# Editing a nanobody against sporulation initiation phosphotransferase F

A surface that mixes greasy and polar groups poses a chemical problem: a binder must cover the hydrocarbon without cutting off charges and backbone groups from their hydrogen-bonding partners. This site on sporulation initiation phosphotransferase F, from Pirellulaceae, is such a surface, with leucines and valines lying beside acidic residues across helices, loops and a strand. All structures and binding outcomes here were predicted by computer, and none was measured.

Target sequence, possibly one domain of the protein: MRNSEHPIMLITDDDRAFRETMAEVFARRGFEPILAANGDEAIHVAQGTTVHVALFDFHMPERTGLESISACRSLGINIPYILLTGGLDQAIATQAESVEVFSLLEKPVSIQIVTGVVKDAMASHYPWYEAGR

Starting nanobody: EVQLVESGGGLVQAGESLRLSCAASGSFYIFLTIGWYRQPPGKQREGVAAIKLFGDTEYAESVKGRFAISKANAKNTVYLQMNSLRPEDTAVYYCKVSGFGREYWGQGTQVTVSS

Residues are numbered sequentially along each chain, not by an antibody scheme. Every edit was made in the nanobody, and each design was built on the running best and compared with it.

## Y29N

In the starting binder, Y29 of CDR1 lay against target F102, S103 and V117 and hydrogen-bonded to D120. The first design replaced it with asparagine. The calculation favored the edit, making this the running best.

N29 touched target L105 and hydrogen-bonded to the backbone of E106. Binder S27 also reached target G116 and V117, and the backbone of binder E1 bonded to target D120, while binder F28 loosened its hold on target I113. The gain may therefore have come from the whole loop resettling as much as from the new amide.

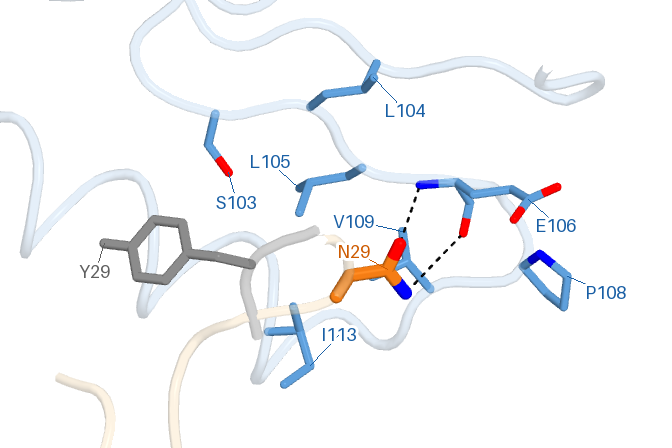
Y29N near target S103, L105 and E106, with the old side chain gray, the new one orange and target residues blue. The close-ups each come from a single predicted structure, whose polar contacts are dashed; the description keeps to bonds found in a majority of the models.

## F54N

F54 in CDR2 covered target L88, D89 and Q90, and here it became asparagine. The modelled interface deteriorated, so phenylalanine stayed.

N54 touched only target Q90, to which it made a backbone hydrogen bond. That bond apparently could not repay the loss of a broad nonpolar face against L88 and D89.

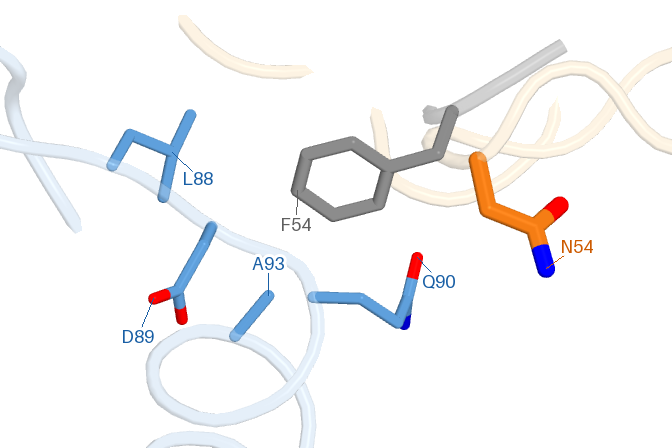
F54N beside target L88, D89 and Q90.

## I30L, F100G and R102M

I30 in CDR1 now contacted target L88, L104, L105 and E106. In CDR3, F100 rested on target A96, E97, V101 and L104, while R102 lay on target F102 and bonded to its backbone. They became leucine, glycine and methionine. The combination was strongly disfavored by the calculation and was dropped.

No reliable pose emerged. Removing a ring and a hydrogen-bond donor from CDR3 was plausibly costly, but the edits could not be judged separately.

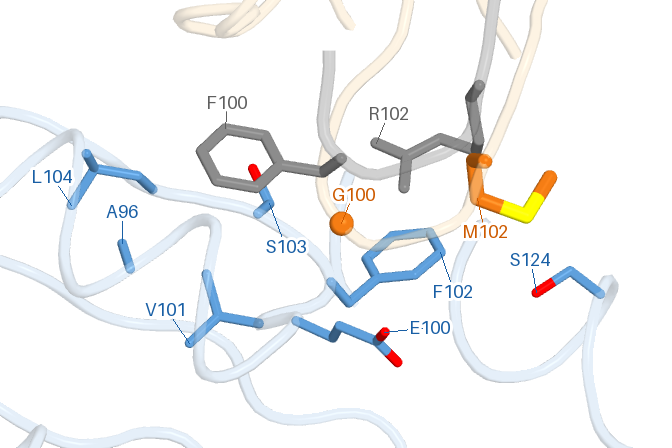
F100G and R102M near target A96, V101, F102 and L104.

## S27N and I30V

This design changed S27, which touched target G116 and V117, to asparagine, and shortened I30, on target L88 and L104 to E106, to valine. The modelled interface improved, and both edits entered the running best.

N27 kept the serine's contacts and added hydrogen bonds to target D120 and the backbone of G116. V30 still met the target leucines but no longer touched E106. An amide suits a helix offering both a carboxylate and accessible backbone, although neither edit was tested alone.

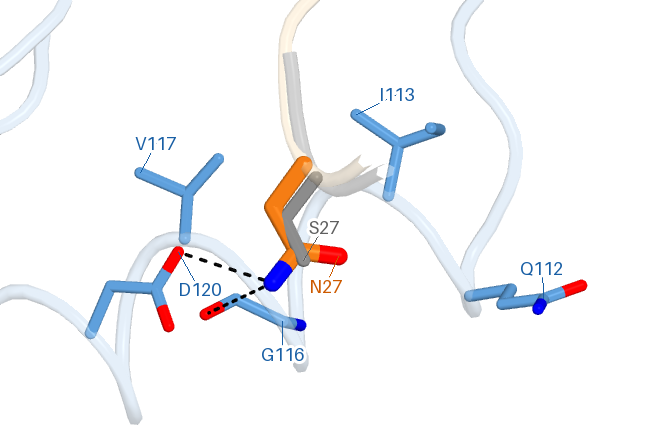
S27N against target G116, V117 and D120.

## N29R, L32G and F54W

N29, which touched target L105 and the E106 backbone, became arginine. L32, a CDR1 residue resting on target E97, became glycine, and F54, over target L88 to Q90, became tryptophan. These edits were expected to hurt binding badly and were not kept.

The complex could not be modelled with confidence. Two side chains had grown and another had vanished, so crowding and lost packing were both possible causes.

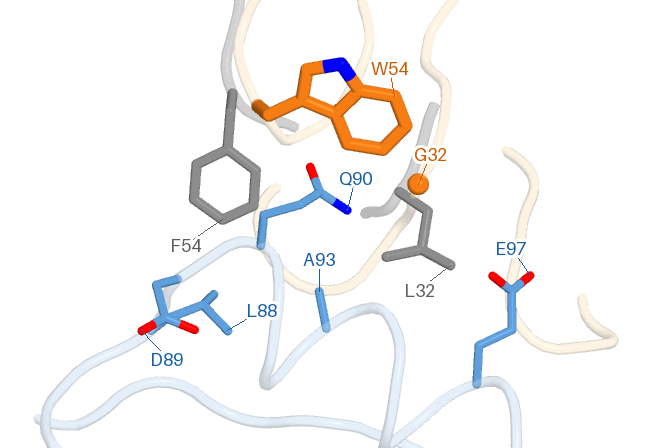
F54W and L32G near target L88, Q90 and E97, with the variant laid onto the earlier design's pose.

## F28L

F28 in CDR1 only grazed target L105, I113 and V117. It was exchanged for leucine, an edit that the calculation disfavored, and the running best stood.

L28 retained just a faint contact with target I113. Such light contacts explained little, though the ring may have helped position the loop in this sequence.

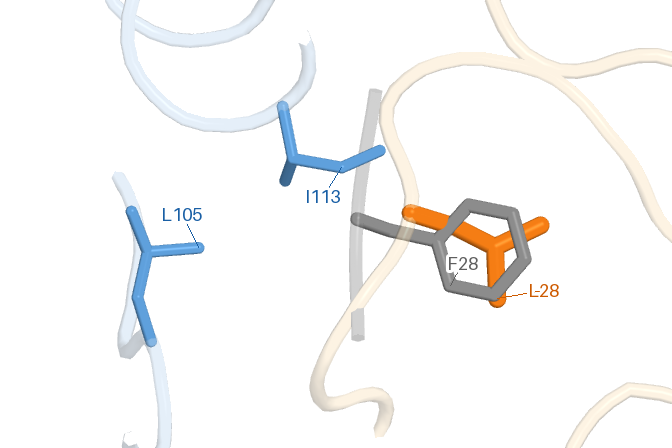
F28L near target L105 and I113.

## F28A and R102G

The lightly engaged F28 was next cut to alanine, while R102, bonded to the backbone of target F102, became glycine. The modelled interface deteriorated sharply, and the pair was discarded.

A28 still brushed target L105 and I113, but G102 had no lasting contact. Binder F100 gained a touch on target S103. Losing the arginine's packing and hydrogen bond was a likely cost, though its share could not be isolated.

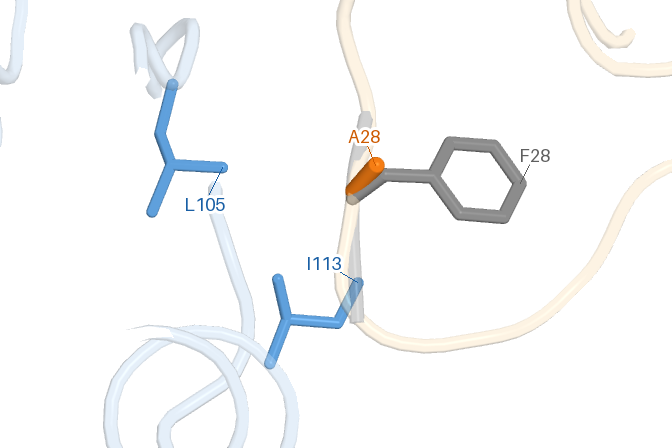
F28A near target L105 and I113.

## F28Y, N29D and L53K

Here F28 became tyrosine, and N29, the partner of the target E106 backbone, became aspartate. L53 in CDR2, which skimmed target L88 and A93, became lysine. The calculation strongly disfavored this design, leaving the running best unchanged.

Y28 remained marginal, D29 touched target S103 without the former hydrogen bond, and K53 lay on target L88. Binder F54 reached target A93, but binder N27 lost target V117 and D120. A carboxylate cannot donate a hydrogen bond as an amide does and may have been unwelcome near target acids, although all three edits could have contributed.

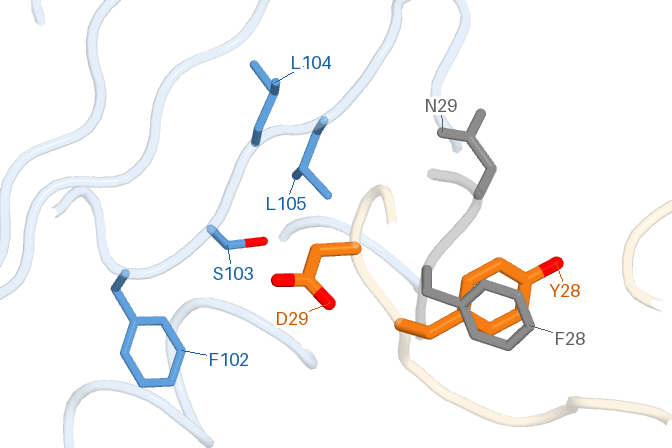
N29D and F28Y near target F102 to L105, with the old binder laid onto the new pose.

## V30K

V30 sat among target L88, L104 and L105, and this design put lysine there. The edit was expected to hurt severely, so valine was retained.

K30 formed a salt bridge with target E106 but left the leucines altogether. An exposed ion pair competes with water, and it was probably poor compensation for buried nonpolar surface.

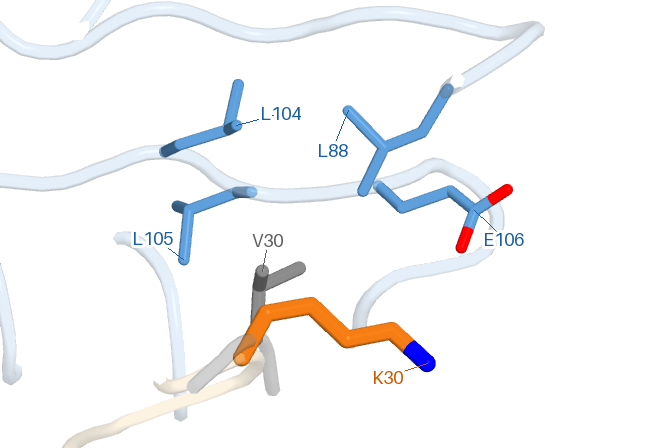
V30K beside target L88, L104, L105 and E106.

## F28G

Glycine replaced F28, removing the side chain that skirted target L105, I113 and V117. This was disfavored by the calculation and was not carried forward.

Backbone hydrogen bonds appeared between binder G28 and target E106, and between binder V30 and target L104. Binder K75 also formed a salt bridge with target E106. However, binder N27 lost its packing on target G116 and V117 and its bond to D120. The more flexible loop seemed to have gained the strand at the expense of the helix.

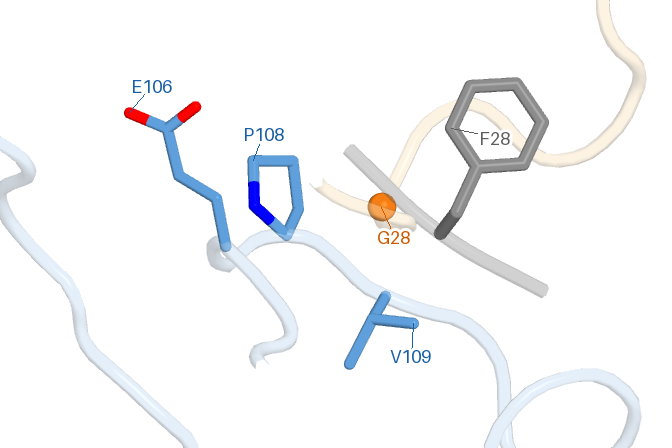
F28G near target E106, P108 and V109, with the old binder laid onto the new pose.

## F54Y

Changing F54 to tyrosine added only a hydroxyl to the ring covering target L88, D89 and Q90. The modelled interface deteriorated greatly, and the edit was rejected.

With no dependable pose, the cause remained uncertain. The hydroxyl may have lacked room or a partner, which would fit a site preferring a wholly nonpolar ring.

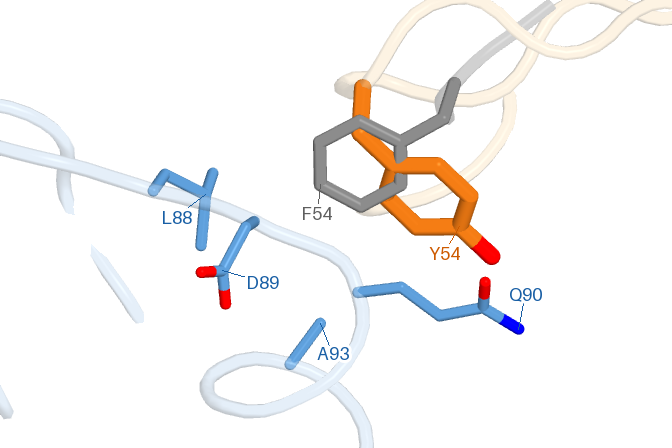
F54Y beside target L88, D89 and Q90.

## L32Y

L32, whose contact was target E97, was enlarged to tyrosine. The calculation strongly disfavored the change, and leucine remained.

The binder could not be placed confidently. A long, rigid ring may not have fitted where leucine had, but there were no contacts to confirm this.

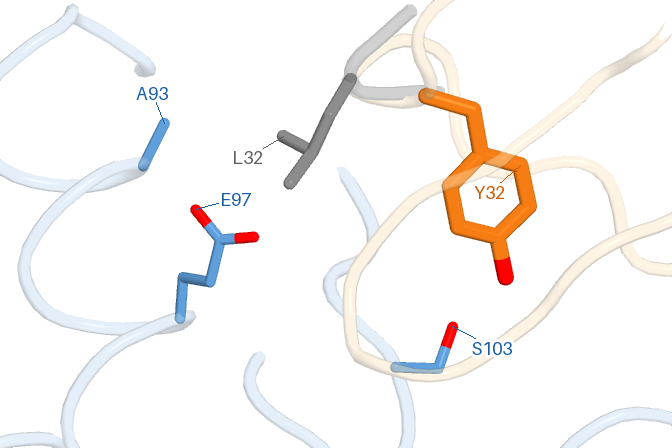
L32Y near target A93, E97 and S103, with the variant laid onto the earlier design's pose.

## N27P, V30N and L53M

Proline replaced N27, which bonded to target G116 and D120. Asparagine replaced V30 among the target leucines, and methionine replaced L53 at the edge of target L88 and A93. The set was expected to hurt considerably and was abandoned.

No trustworthy pose was found. Proline cannot donate hydrogen bonds, and asparagine is a poor match for leucines, so either could have been responsible, as could the methionine.

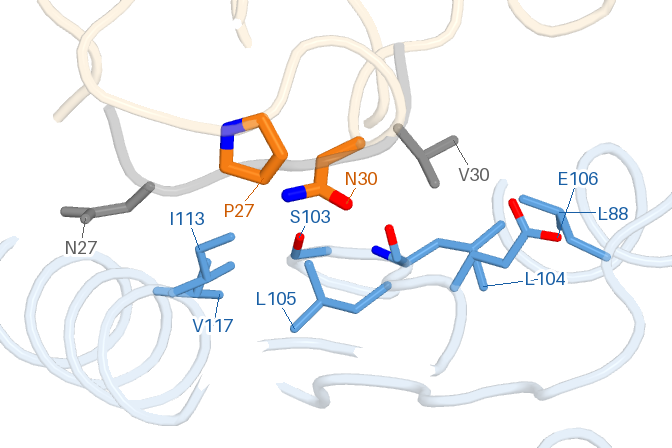
V30N and N27P near target L88, L104, L105 and V117.

## L53I, F54G and F100R

The peripheral L53 became isoleucine. F54, over target L88 to Q90, became glycine, and F100, against target A96, E97, V101 and L104, became arginine. Predicted binding fell steeply, so the running best held.

The model gave no convincing arrangement. Both rings had gone at once, and any attraction between the arginine and target E97 was apparently insufficient to make up for the combined edits.

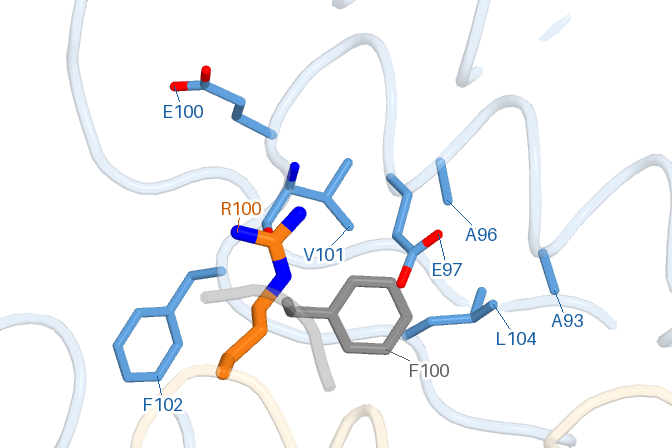
F100R near target A96, E97, V101 and L104.

## N29V, F100N and R102N

Valine replaced N29 beside target L105 and E106. Asparagines replaced F100, on the patch around target V101, and R102, on target F102. This design was heavily disfavored by the calculation and set aside.

Its pose was again uncertain. Short amides probably could not cover what the larger CDR3 side chains had covered, though the valine's effect was unknown.

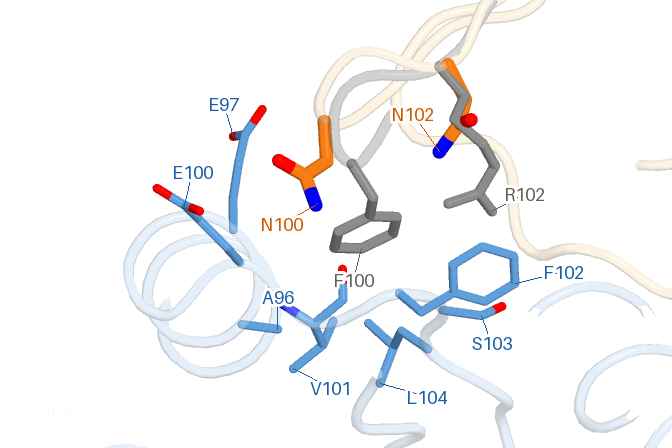
F100N and R102N near target V101, F102 and L104, with the variant laid onto the earlier design's pose.

## V30W, L32I and L53T

V30, on the target leucines, grew to tryptophan. L32, on target E97, became isoleucine, and L53, bordering target L88 and A93, became threonine. The modelled interface deteriorated, and none of the edits was kept.

W30 still met target L88, L104 and L105 and hydrogen-bonded to the L104 backbone, while I32 retained target E97. T53 made no steady contact, and binder N29 lost target L105. The leucine patch could evidently accommodate a large ring, but perhaps only by displacing its neighbor.

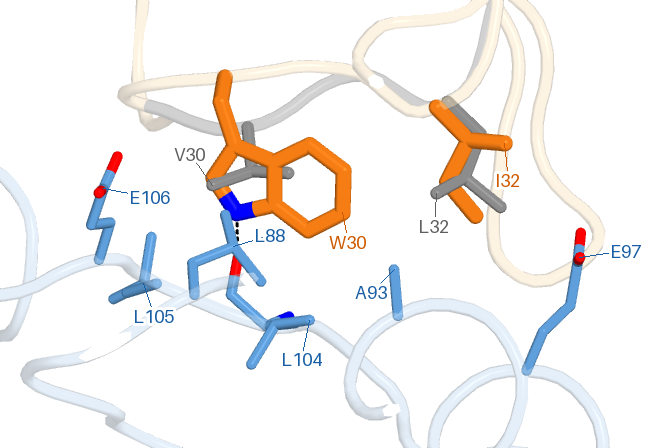
V30W and L32I near target L88, E97, L104 and L105.

## F28L, N29Y and D56E

F28, grazing target L105, I113 and V117, became leucine. N29, on target L105 and the E106 backbone, reverted to tyrosine. D56 in CDR2, which had no steady target contact, became glutamate. Together the edits were expected to help, and this design became the running best.

L28 lightly touched target L105 and I113, Y29 rested on target S103, and E56 remained unengaged. Binder V30 gained a backbone-to-backbone hydrogen bond with target L104, and binder R102 bonded to target S103. Better seating along the strand may explain the gain. F28L alone had been disfavored, and tyrosine had earlier given way to asparagine, so their value apparently depended on the surrounding sequence.

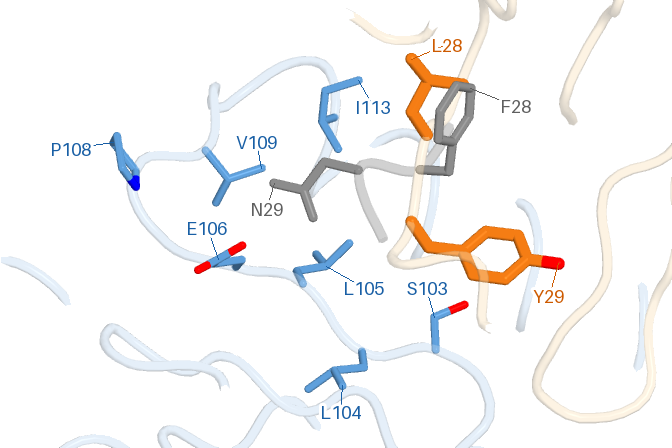
N29Y and F28L near target S103, L104, L105 and I113.

## What the predictions favor

The last design was the best overall, with a confidently modelled interface that the calculation favored far above the start. Its net edits were S27N, F28L, I30V and D56E.

Final nanobody: EVQLVESGGGLVQAGESLRLSCAASGNLYVFLTIGWYRQPPGKQREGVAAIKLFGETEYAESVKGRFAISKANAKNTVYLQMNSLRPEDTAVYYCKVSGFGREYWGQGTQVTVSS

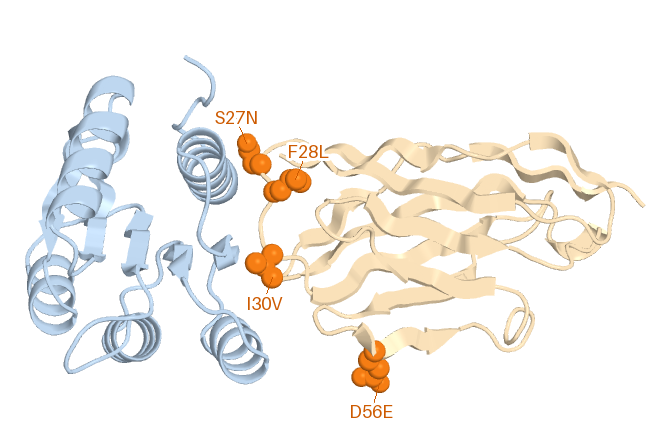
The final complex, with the target pale blue, the binder pale orange and side chains that differ from the start as orange spheres.

The predictions favor a binder that covers the target's nonpolar patches and hydrogen-bonds along their edges. Binder position 30 suits a compact hydrophobic residue against target L88, L104 and L105. Position 54 prefers phenylalanine over target L88 to Q90, and position 32 suits leucine beside target E97. Phenylalanine at binder 100 covers target A96, E97, V101 and L104, arginine at 102 engages target F102 and S103, and asparagine at 27 bonds to target G116 and D120, although those three positions were only edited in combinations. Binder positions 28 and 29 are best chosen together with their neighbors.

The calculations argue against lysine at binder 30, asparagine or tyrosine at 54, tyrosine at 32 and glycine at 28. More generally, they disfavor a new hydrogen bond or salt bridge that costs established packing.